# Reading a nanobody interface on an SMI1/KNR4 family protein, one change at a time

Target, an SMI1/KNR4 family protein from Bacteroidota (possibly one domain of it): MLSEKIVNYLKDEPQLLAENKEIYRSALKKNGFDEKSEFVEFATTYGTEFNGSEGFMFNVVRDLLDDSSTGVNYNMHNKQNVPLNLISLLDDTTYAFLLYNKEDGSVILVEDGNVEKVIKGNYDKKWNSFNEFLEEFFEIA

Starting binder, a nanobody: QVQLQESGGGLVQAGGSLRLSCAASGSIYYLTAMGWYRQAPGKQREFVAISGSKRPGYAGSVKGRFTISRDNAKNTVYLQMNSLEPEDTAVYYCNVKDQIGAYWGQGTQVTVSA

Computed backbone of the complex, before any changes:
Amino acid sequence: MLSEKIVNYLKDEPQLLAENKEIYRSALKKNGFDEKSEFVEFATTYGTEFNGSEGFMFNVVRDLLDDSSTGVNYNMHNKQNVPLNLISLLDDTTYAFLLYNKEDGSVILVEDGNVEKVIKGNYDKKWNSFNEFLEEFFEIA
Amino acid sequence: QVQLQESGGGLVQAGGSLRLSCAASGSIYYLTAMGWYRQAPGKQREFVAISGSKRPGYAGSVKGRFTISRDNAKNTVYLQMNSLEPEDTAVYYCNVKDQIGAYWGQGTQVTVSA
Repeated sequence: MLSEKIVNYLKDEPQLLAENKEIYRSALKKNGFDEKSEFVEFATTYGTEFNGSEGFMFNVVRDLLDDSSTGVNYNMHNKQNVPLNLISLLDDTTYAFLLYNKEDGSVILVEDGNVEKVIKGNYDKKWNSFNEFLEEFFEIA
Repeated sequence: QVQLQESGGGLVQAGGSLRLSCAASGSIYYLTAMGWYRQAPGKQREFVAISGSKRPGYAGSVKGRFTISRDNAKNTVYLQMNSLEPEDTAVYYCNVKDQIGAYWGQGTQVTVSA
């Protein structure tokens, strides 16, 4: 579950519209996300973009709906050969990768757009959970 | 469907300023974000600025020089670009987002001469 700190920080944010909830859940399920994960709770509650410590975190589910050459994750997986379990939280991979791992819920940062480090499984920073990442990203004390 | 009308591009000398505008119309009731991206020749399109939920966000290369603002009554987003550098030369694209999709303007050329 999302931590109480995160829920309180986001309490006034626009929420995912009721008409889009099933579209989001279907897209996440199709893409192999754990429906009980903190990430899915976050993504199906809020339908917007956030600015924080690691830059601009875009709406990942909206990107996953764009299964084409204009999709960030589509290009990252198909043109840059990043493993499918790693999901970009940024809409621009030129200067950094900020990647959610669907398999264990961790987040990694790889600086300088260094795709070779991503492919080798290396990173510059790691958060062991999505809650841990969000608390730092939103700078929650 | 969303229609975007961009304006304000052009040629300016280094150190100068330009203001870009983008007006959105059509199915615009649930837009979550309006912003700007740019593409220089031979480079990938890159994020510039976004006016979203909590606060505006900026690419590091433009922070402090560019300011995004939004007039919700006109559904128009503006990019005030100050202290322009030759490296800012690019086609600038308006982008608006809702929960399902993203919509792109046609682009406006900004050229910064030395």

Binder numbers simply count along the chain shown, not by an antibody numbering scheme. Structures and outcomes alike are computed: each effect is a structure prediction model's judgment of the interface, and no experiment has confirmed any of them.

The target site combines helices and loops. Its helices contribute Y9, N20, I23, Y24, R62 and L65; its loops contribute E13, L17, T48, E49, F50, F56 and D91, among others. The surface is therefore mixed, with greasy patches beside acidic residues (E13, E49, D91) and one prominent basic residue, R62.

In the starting model, binder CDR1 places Y30 on target L17 and T32 against T48 and E49. In CDR2, I50 packs on F56, while K54 forms a salt bridge with E13. In CDR3, K97 lies between E49 and R62, Q99 hydrogen-bonds to several target residues, and I100 packs on L65. This design is the first template; a variant replaces it only when its predicted binding is stronger.

## 1. G57->P and G101->Q

This variant changes two binder glycines, G57 in CDR2 and G101 in CDR3. Predicted binding is essentially unchanged, and the template stays. G57 only grazes target N51, whereas P57 packs against N51 and F56. Elsewhere, S53 loses its hydrogen bond to E13, and K54 no longer packs on Y9 or E13. Position 101 has only marginal contact with R62 either way. The new proline contacts may simply be offset by the losses nearby.

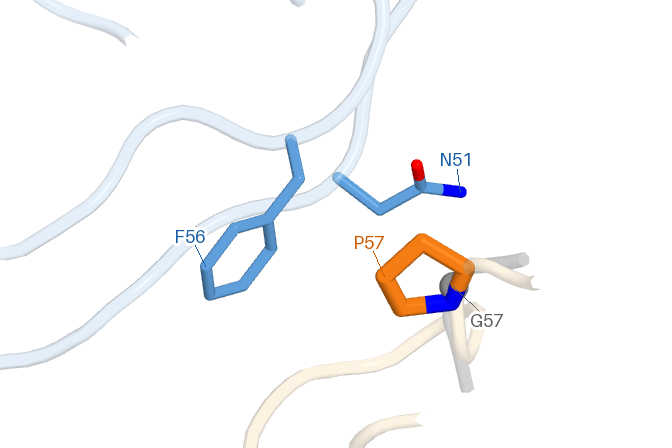
Binder G57->P, with the old side chain in gray, the new one in orange and target residues N51 and F56 in blue. Dashes in these pictures mark polar contacts in a single prediction; the text counts only contacts that most of the models share.

## 2. K54->E, P56->L and G101->P

Here two CDR2 residues and one CDR3 residue change together. Predicted binding is much weaker, so the template stays. The model finds no placement it trusts, leaving no new contacts to read. In the template, K54 bonds to the backbone of target Y9 and forms a salt bridge with E13; P56 and G101 make only slight contact. A likely contributor is charge, since E54 would put a negative group where a positive one met acidic E13. The other two changes could also matter.

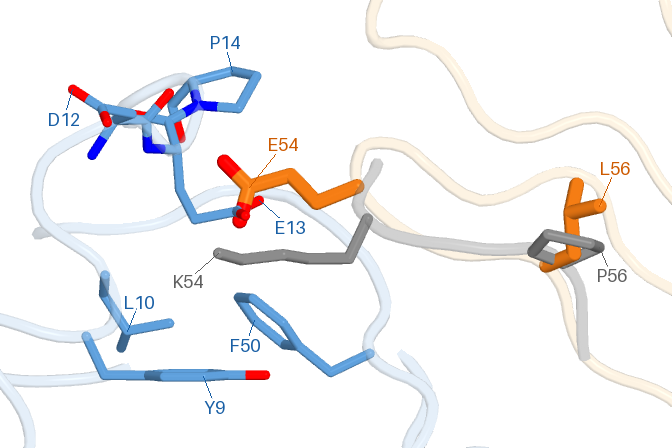
Binder K54->E and P56->L, laid onto the template's pose near target Y9, E13 and F50.

## 3. A33->N and I100->Y

This variant alters A33 in CDR1 and I100 in CDR3. The predicted effect is strongly negative, and the template is kept. A33 lightly touches target E49, while I100 packs on L65, a greasy contact. Again the model settles on no reliable pose. Both replacements are bigger and more polar than the originals, which may suit these spots poorly, but the pair cannot be separated.

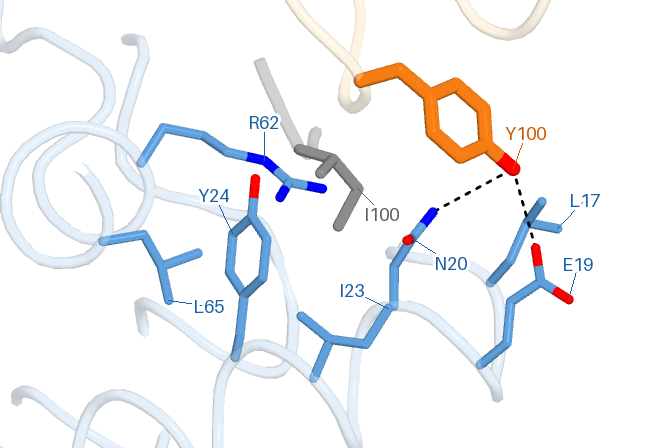
Binder I100->Y, shown with target N20, I23, R62 and L65.

## 4. D98->E, Q99->R and I100->F

Three neighbors in CDR3 change at once. Predicted binding falls sharply, and the template stands. Before the changes, the backbone of D98 hydrogen-bonds to target R62, Q99 reaches N20 and the backbones of Q15 and L17, and I100 covers L65. The variant has no dependable pose. All three side chains grow, so crowding is a reasonable suspicion, though no single change can be blamed.

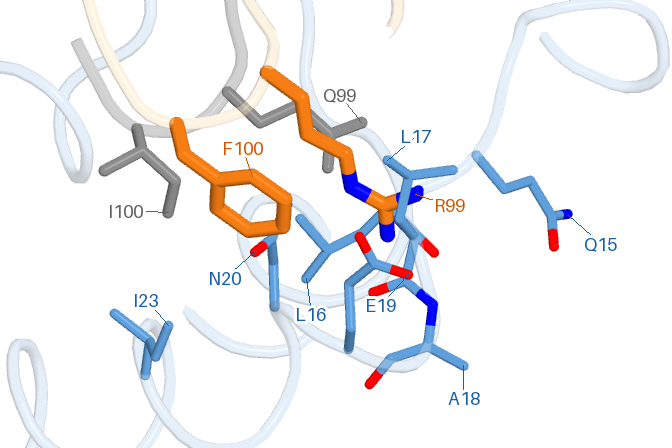
Binder Q99->R and I100->F, laid onto the template's pose near target Q15, L17, N20 and I23.

## 5. Q99->R and G101->A

R99 returns, this time with a small change at G101. Predicted binding is again much weaker, and the template remains. Q99 is surrounded by target L16, L17, G47 and N20, while G101 hardly meets R62. With no confident pose, the lost contacts cannot be traced. Arginine's extra length and charge may fit poorly in the space glutamine occupies, but A101 has not been tested separately.

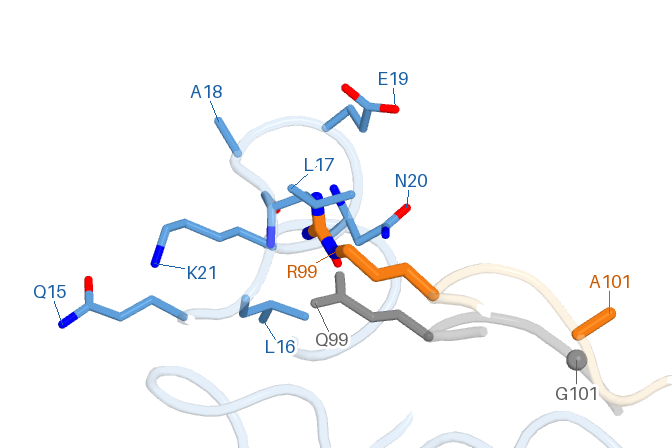
Binder Q99->R and G101->A, laid onto the template's pose near target Q15, L16, L17 and N20.

## 6. S53->A

A single CDR2 change removes one hydroxyl. Predicted binding stays about level, so the template is retained. S53 hydrogen-bonds to target E13. A53 cannot do so through its side chain, but it packs on E13 and F50, and its backbone pairs with that of E49. Those contacts plausibly compensate for the lost hydrogen bond.

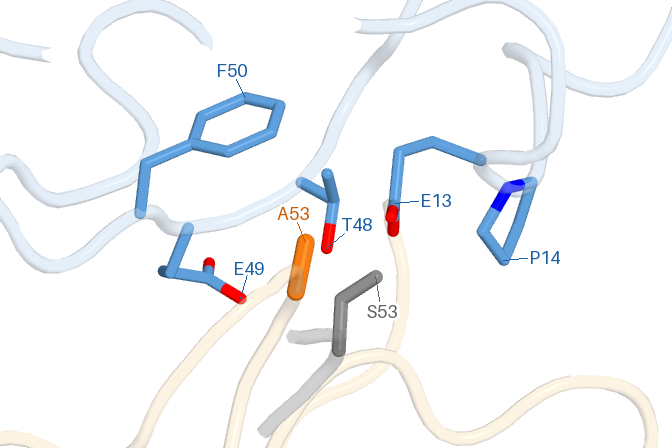
Binder S53->A, shown with target E13, E49 and F50.

## 7. K97->R

This CDR3 change swaps one positive side chain for another. Predicted binding is stronger, and the variant becomes the new template. K97 packs on target E49 and R62; R97 forms salt bridges with E49 and D91 while still packing on R62. It also remains close to R62's like charge. Arginine's longer, broader charged group probably helps it engage both acids.

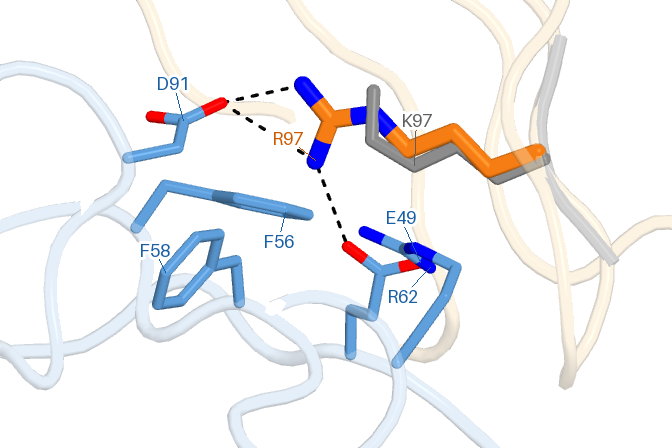
Binder K97->R, shown with target E49, R62 and D91.

## 8. R97->G

The same position now loses its side chain. Predicted binding is weaker, and the template keeps R97. Both salt bridges, to target E49 and D91, disappear, leaving G97 with a faint contact to R62. S53 also loses its backbone pairing with E49. The simplest inference is that glycine has no charge to offer the two acids.

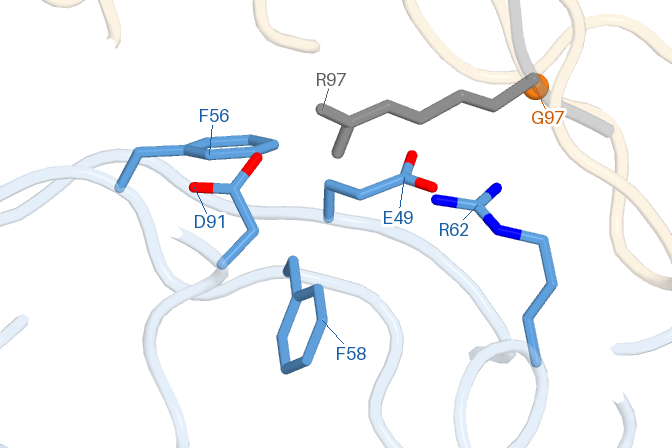
Binder R97->G, shown with target E49, R62 and D91.

## 9. R55->H, I100->L and A102->T

One CDR2 change joins two in CDR3. The predicted effect is positive, and all three changes enter the new template. H55 grazes target N51 just as R55 did. In the template's pose I100 packs on N20; L100 packs on N20 and I23. T102 gains a light touch on R62, where A102 had no steady contact. The added greasy contact with I23 may help, but the three contributions remain tangled.

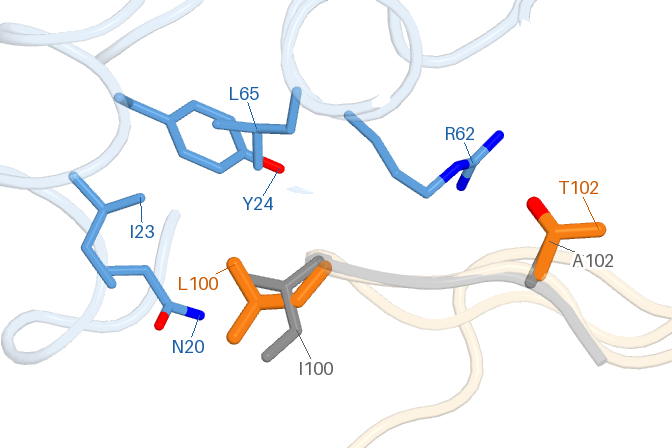
Binder I100->L and A102->T, shown with target N20, I23 and R62.

## 10. Y29->F, T32->Y and D98->N

Two CDR1 residues and one CDR3 residue change. Predicted binding is much weaker, so the template holds. T32 had hydrogen-bonded to target E49 and R62; Y32 has no steady target contact. F29 likewise loses the packing of Y29 on L17. N98, by contrast, keeps the backbone hydrogen bond to R62. Tyrosine's bulk may be too much for the place threonine fills, although Y29->F could share responsibility.

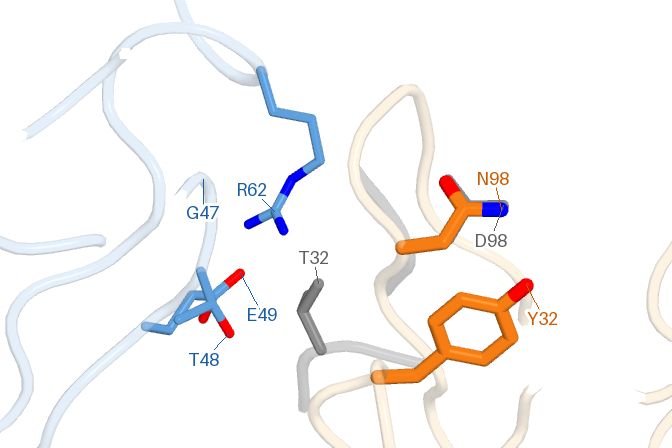
Binder T32->Y and D98->N, shown with target T48, E49 and R62.

## 11. R97->D

Position 97 now reverses its charge. Predicted binding drops heavily, and the template is unchanged. D97 gains a salt bridge with target R62, but the bridges to E49 and D91 are gone, and it sits near E49's like charge. One new attraction apparently does not repay the loss of two and the added repulsion.

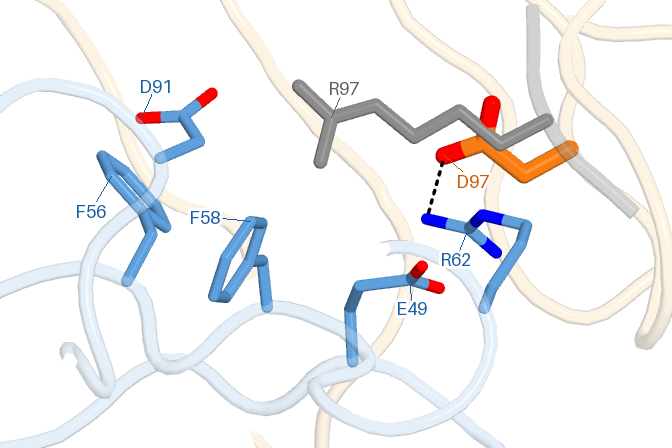
Binder R97->D, shown with target E49, R62 and D91.

## 12. S53->N

This change lengthens the polar CDR2 side chain at position 53. Predicted binding is weaker, and S53 stays in the template. N53 hydrogen-bonds to target T48 and packs on E13 and F50, but the hydrogen bond to E13 and the backbone pairing with E49 are lost. Asparagine's greater size may disturb a close approach that serine allows.

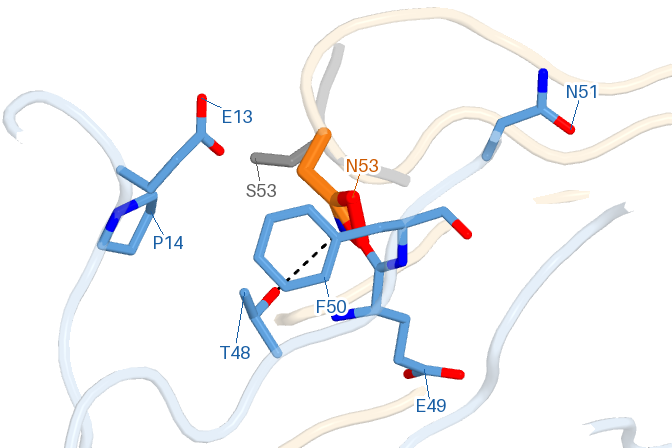
Binder S53->N, shown with target E13, T48, E49 and F50.

## 13. T32->L

Here T32 changes alone, to a greasy side chain. Predicted binding is much weaker, and the template is kept. L32 packs on target G47 and T48, but T32's hydrogen bonds to E49 and R62 vanish. Leucine cannot form side-chain hydrogen bonds, a likely reason it serves poorly beside two charged residues.

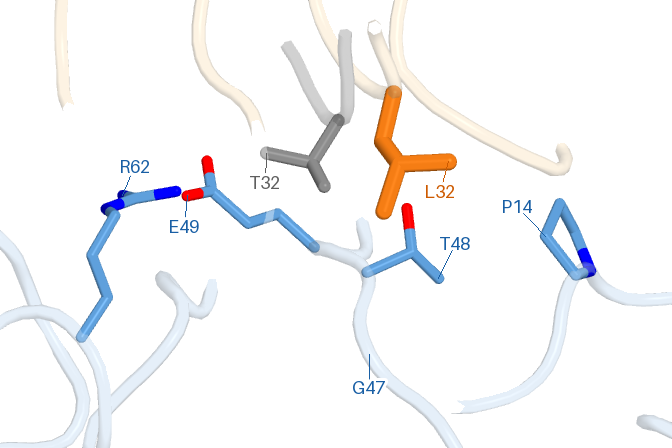
Binder T32->L, shown with target G47, T48, E49 and R62.

## 14. K54->R and Q99->A

This variant pairs a CDR2 change with one in CDR3. Predicted binding is stronger, and both changes pass into the new template. R54 keeps the salt bridge with target E13 and the bond to Y9's backbone, and adds a hydrogen bond to Y9's side chain. A99 gives up Q99's side-chain hydrogen bonds and its packing on L16, L17 and G47, keeping only the backbone hydrogen bond to Y24. The contacts do not explain why so large a loss is tolerated, nor which change deserves credit.

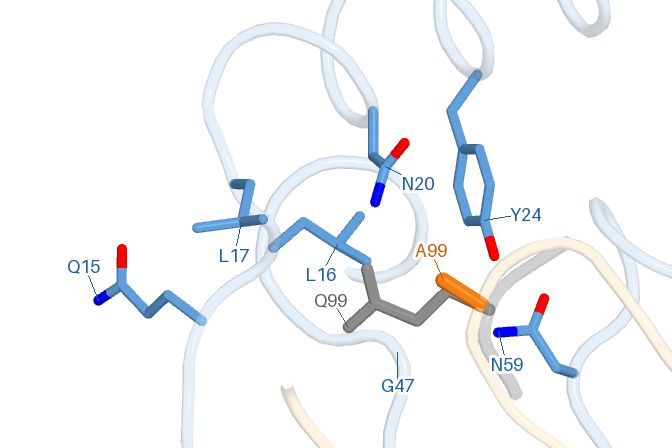
Binder Q99->A, shown with target L16, L17, N20, Y24 and G47.

## 15. R97->H

Position 97 changes once more, to an aromatic ring. The predicted effect is strongly negative, and the template remains as it was. H97 packs on target E49 and R62 and hydrogen-bonds to R62, yet both salt bridges are lost. Histidine is shorter than arginine and usually uncharged, which fits the direction of the effect. Why it fares worse than glycine did is not clear from the contacts.

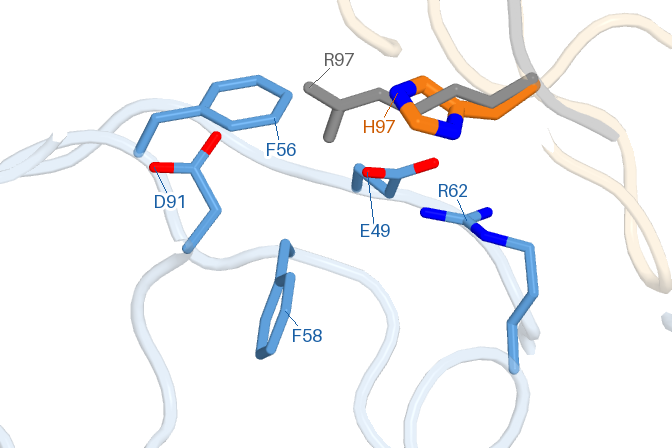
Binder R97->H, shown with target E49, R62 and D91.

## The final design

The best design is the template from variant 14. It carries K54->R, R55->H, K97->R, Q99->A, I100->L and A102->T, and its predicted binding is much stronger than the starting design's.

Final binder: QVQLQESGGGLVQAGGSLRLSCAASGSIYYLTAMGWYRQAPGKQREFVAISGSRHPGYAGSVKGRFTISRDNAKNTVYLQMNSLEPEDTAVYYCNVRDALGTYWGQGTQVTVSA

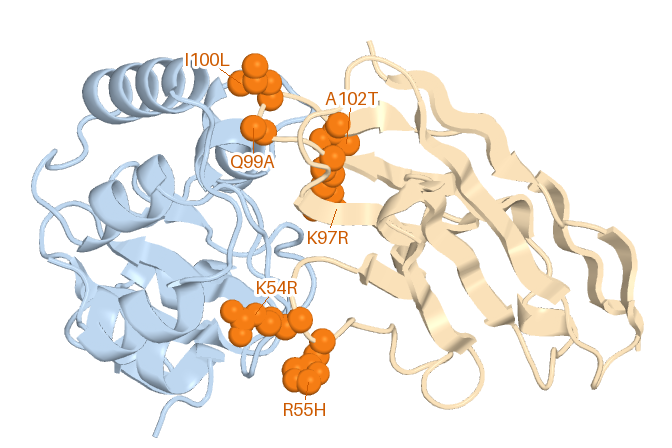
The whole final complex, with the target in pale blue, the binder in pale orange and the side chains that differ from the start as orange spheres.

## What this target wants from a binder

The predictions most clearly favor arginine at binder position 97, where it can answer target E49 and D91 together. Lysine is weaker there, glycine also falls short, and aspartate and histidine do much worse.

Position 32 favors a small side chain able to hydrogen-bond with E49 and R62. Leucine fails alone; tyrosine fails in company. Position 53 favors something small: serine and alanine come out level, while asparagine is weaker.

Position 54 appears to want a positive charge facing E13. Lysine and arginine both appear in favored designs, whereas glutamate appears only in a poor combination. At position 100, leucine belongs to a favored set and packs on N20 and I23, while tyrosine and phenylalanine appear only in failed sets. Position 99 accepts alanine alongside R54, but both combinations containing arginine fail. These three lessons are tentative because the changes came together.

Overall, the predictions favor positive charge facing the acidic residues, small polar contacts near E49, and a modest greasy side chain by I23. They advise against negative charge at position 97 and against assuming that more hydrogen bonds always mean a better design.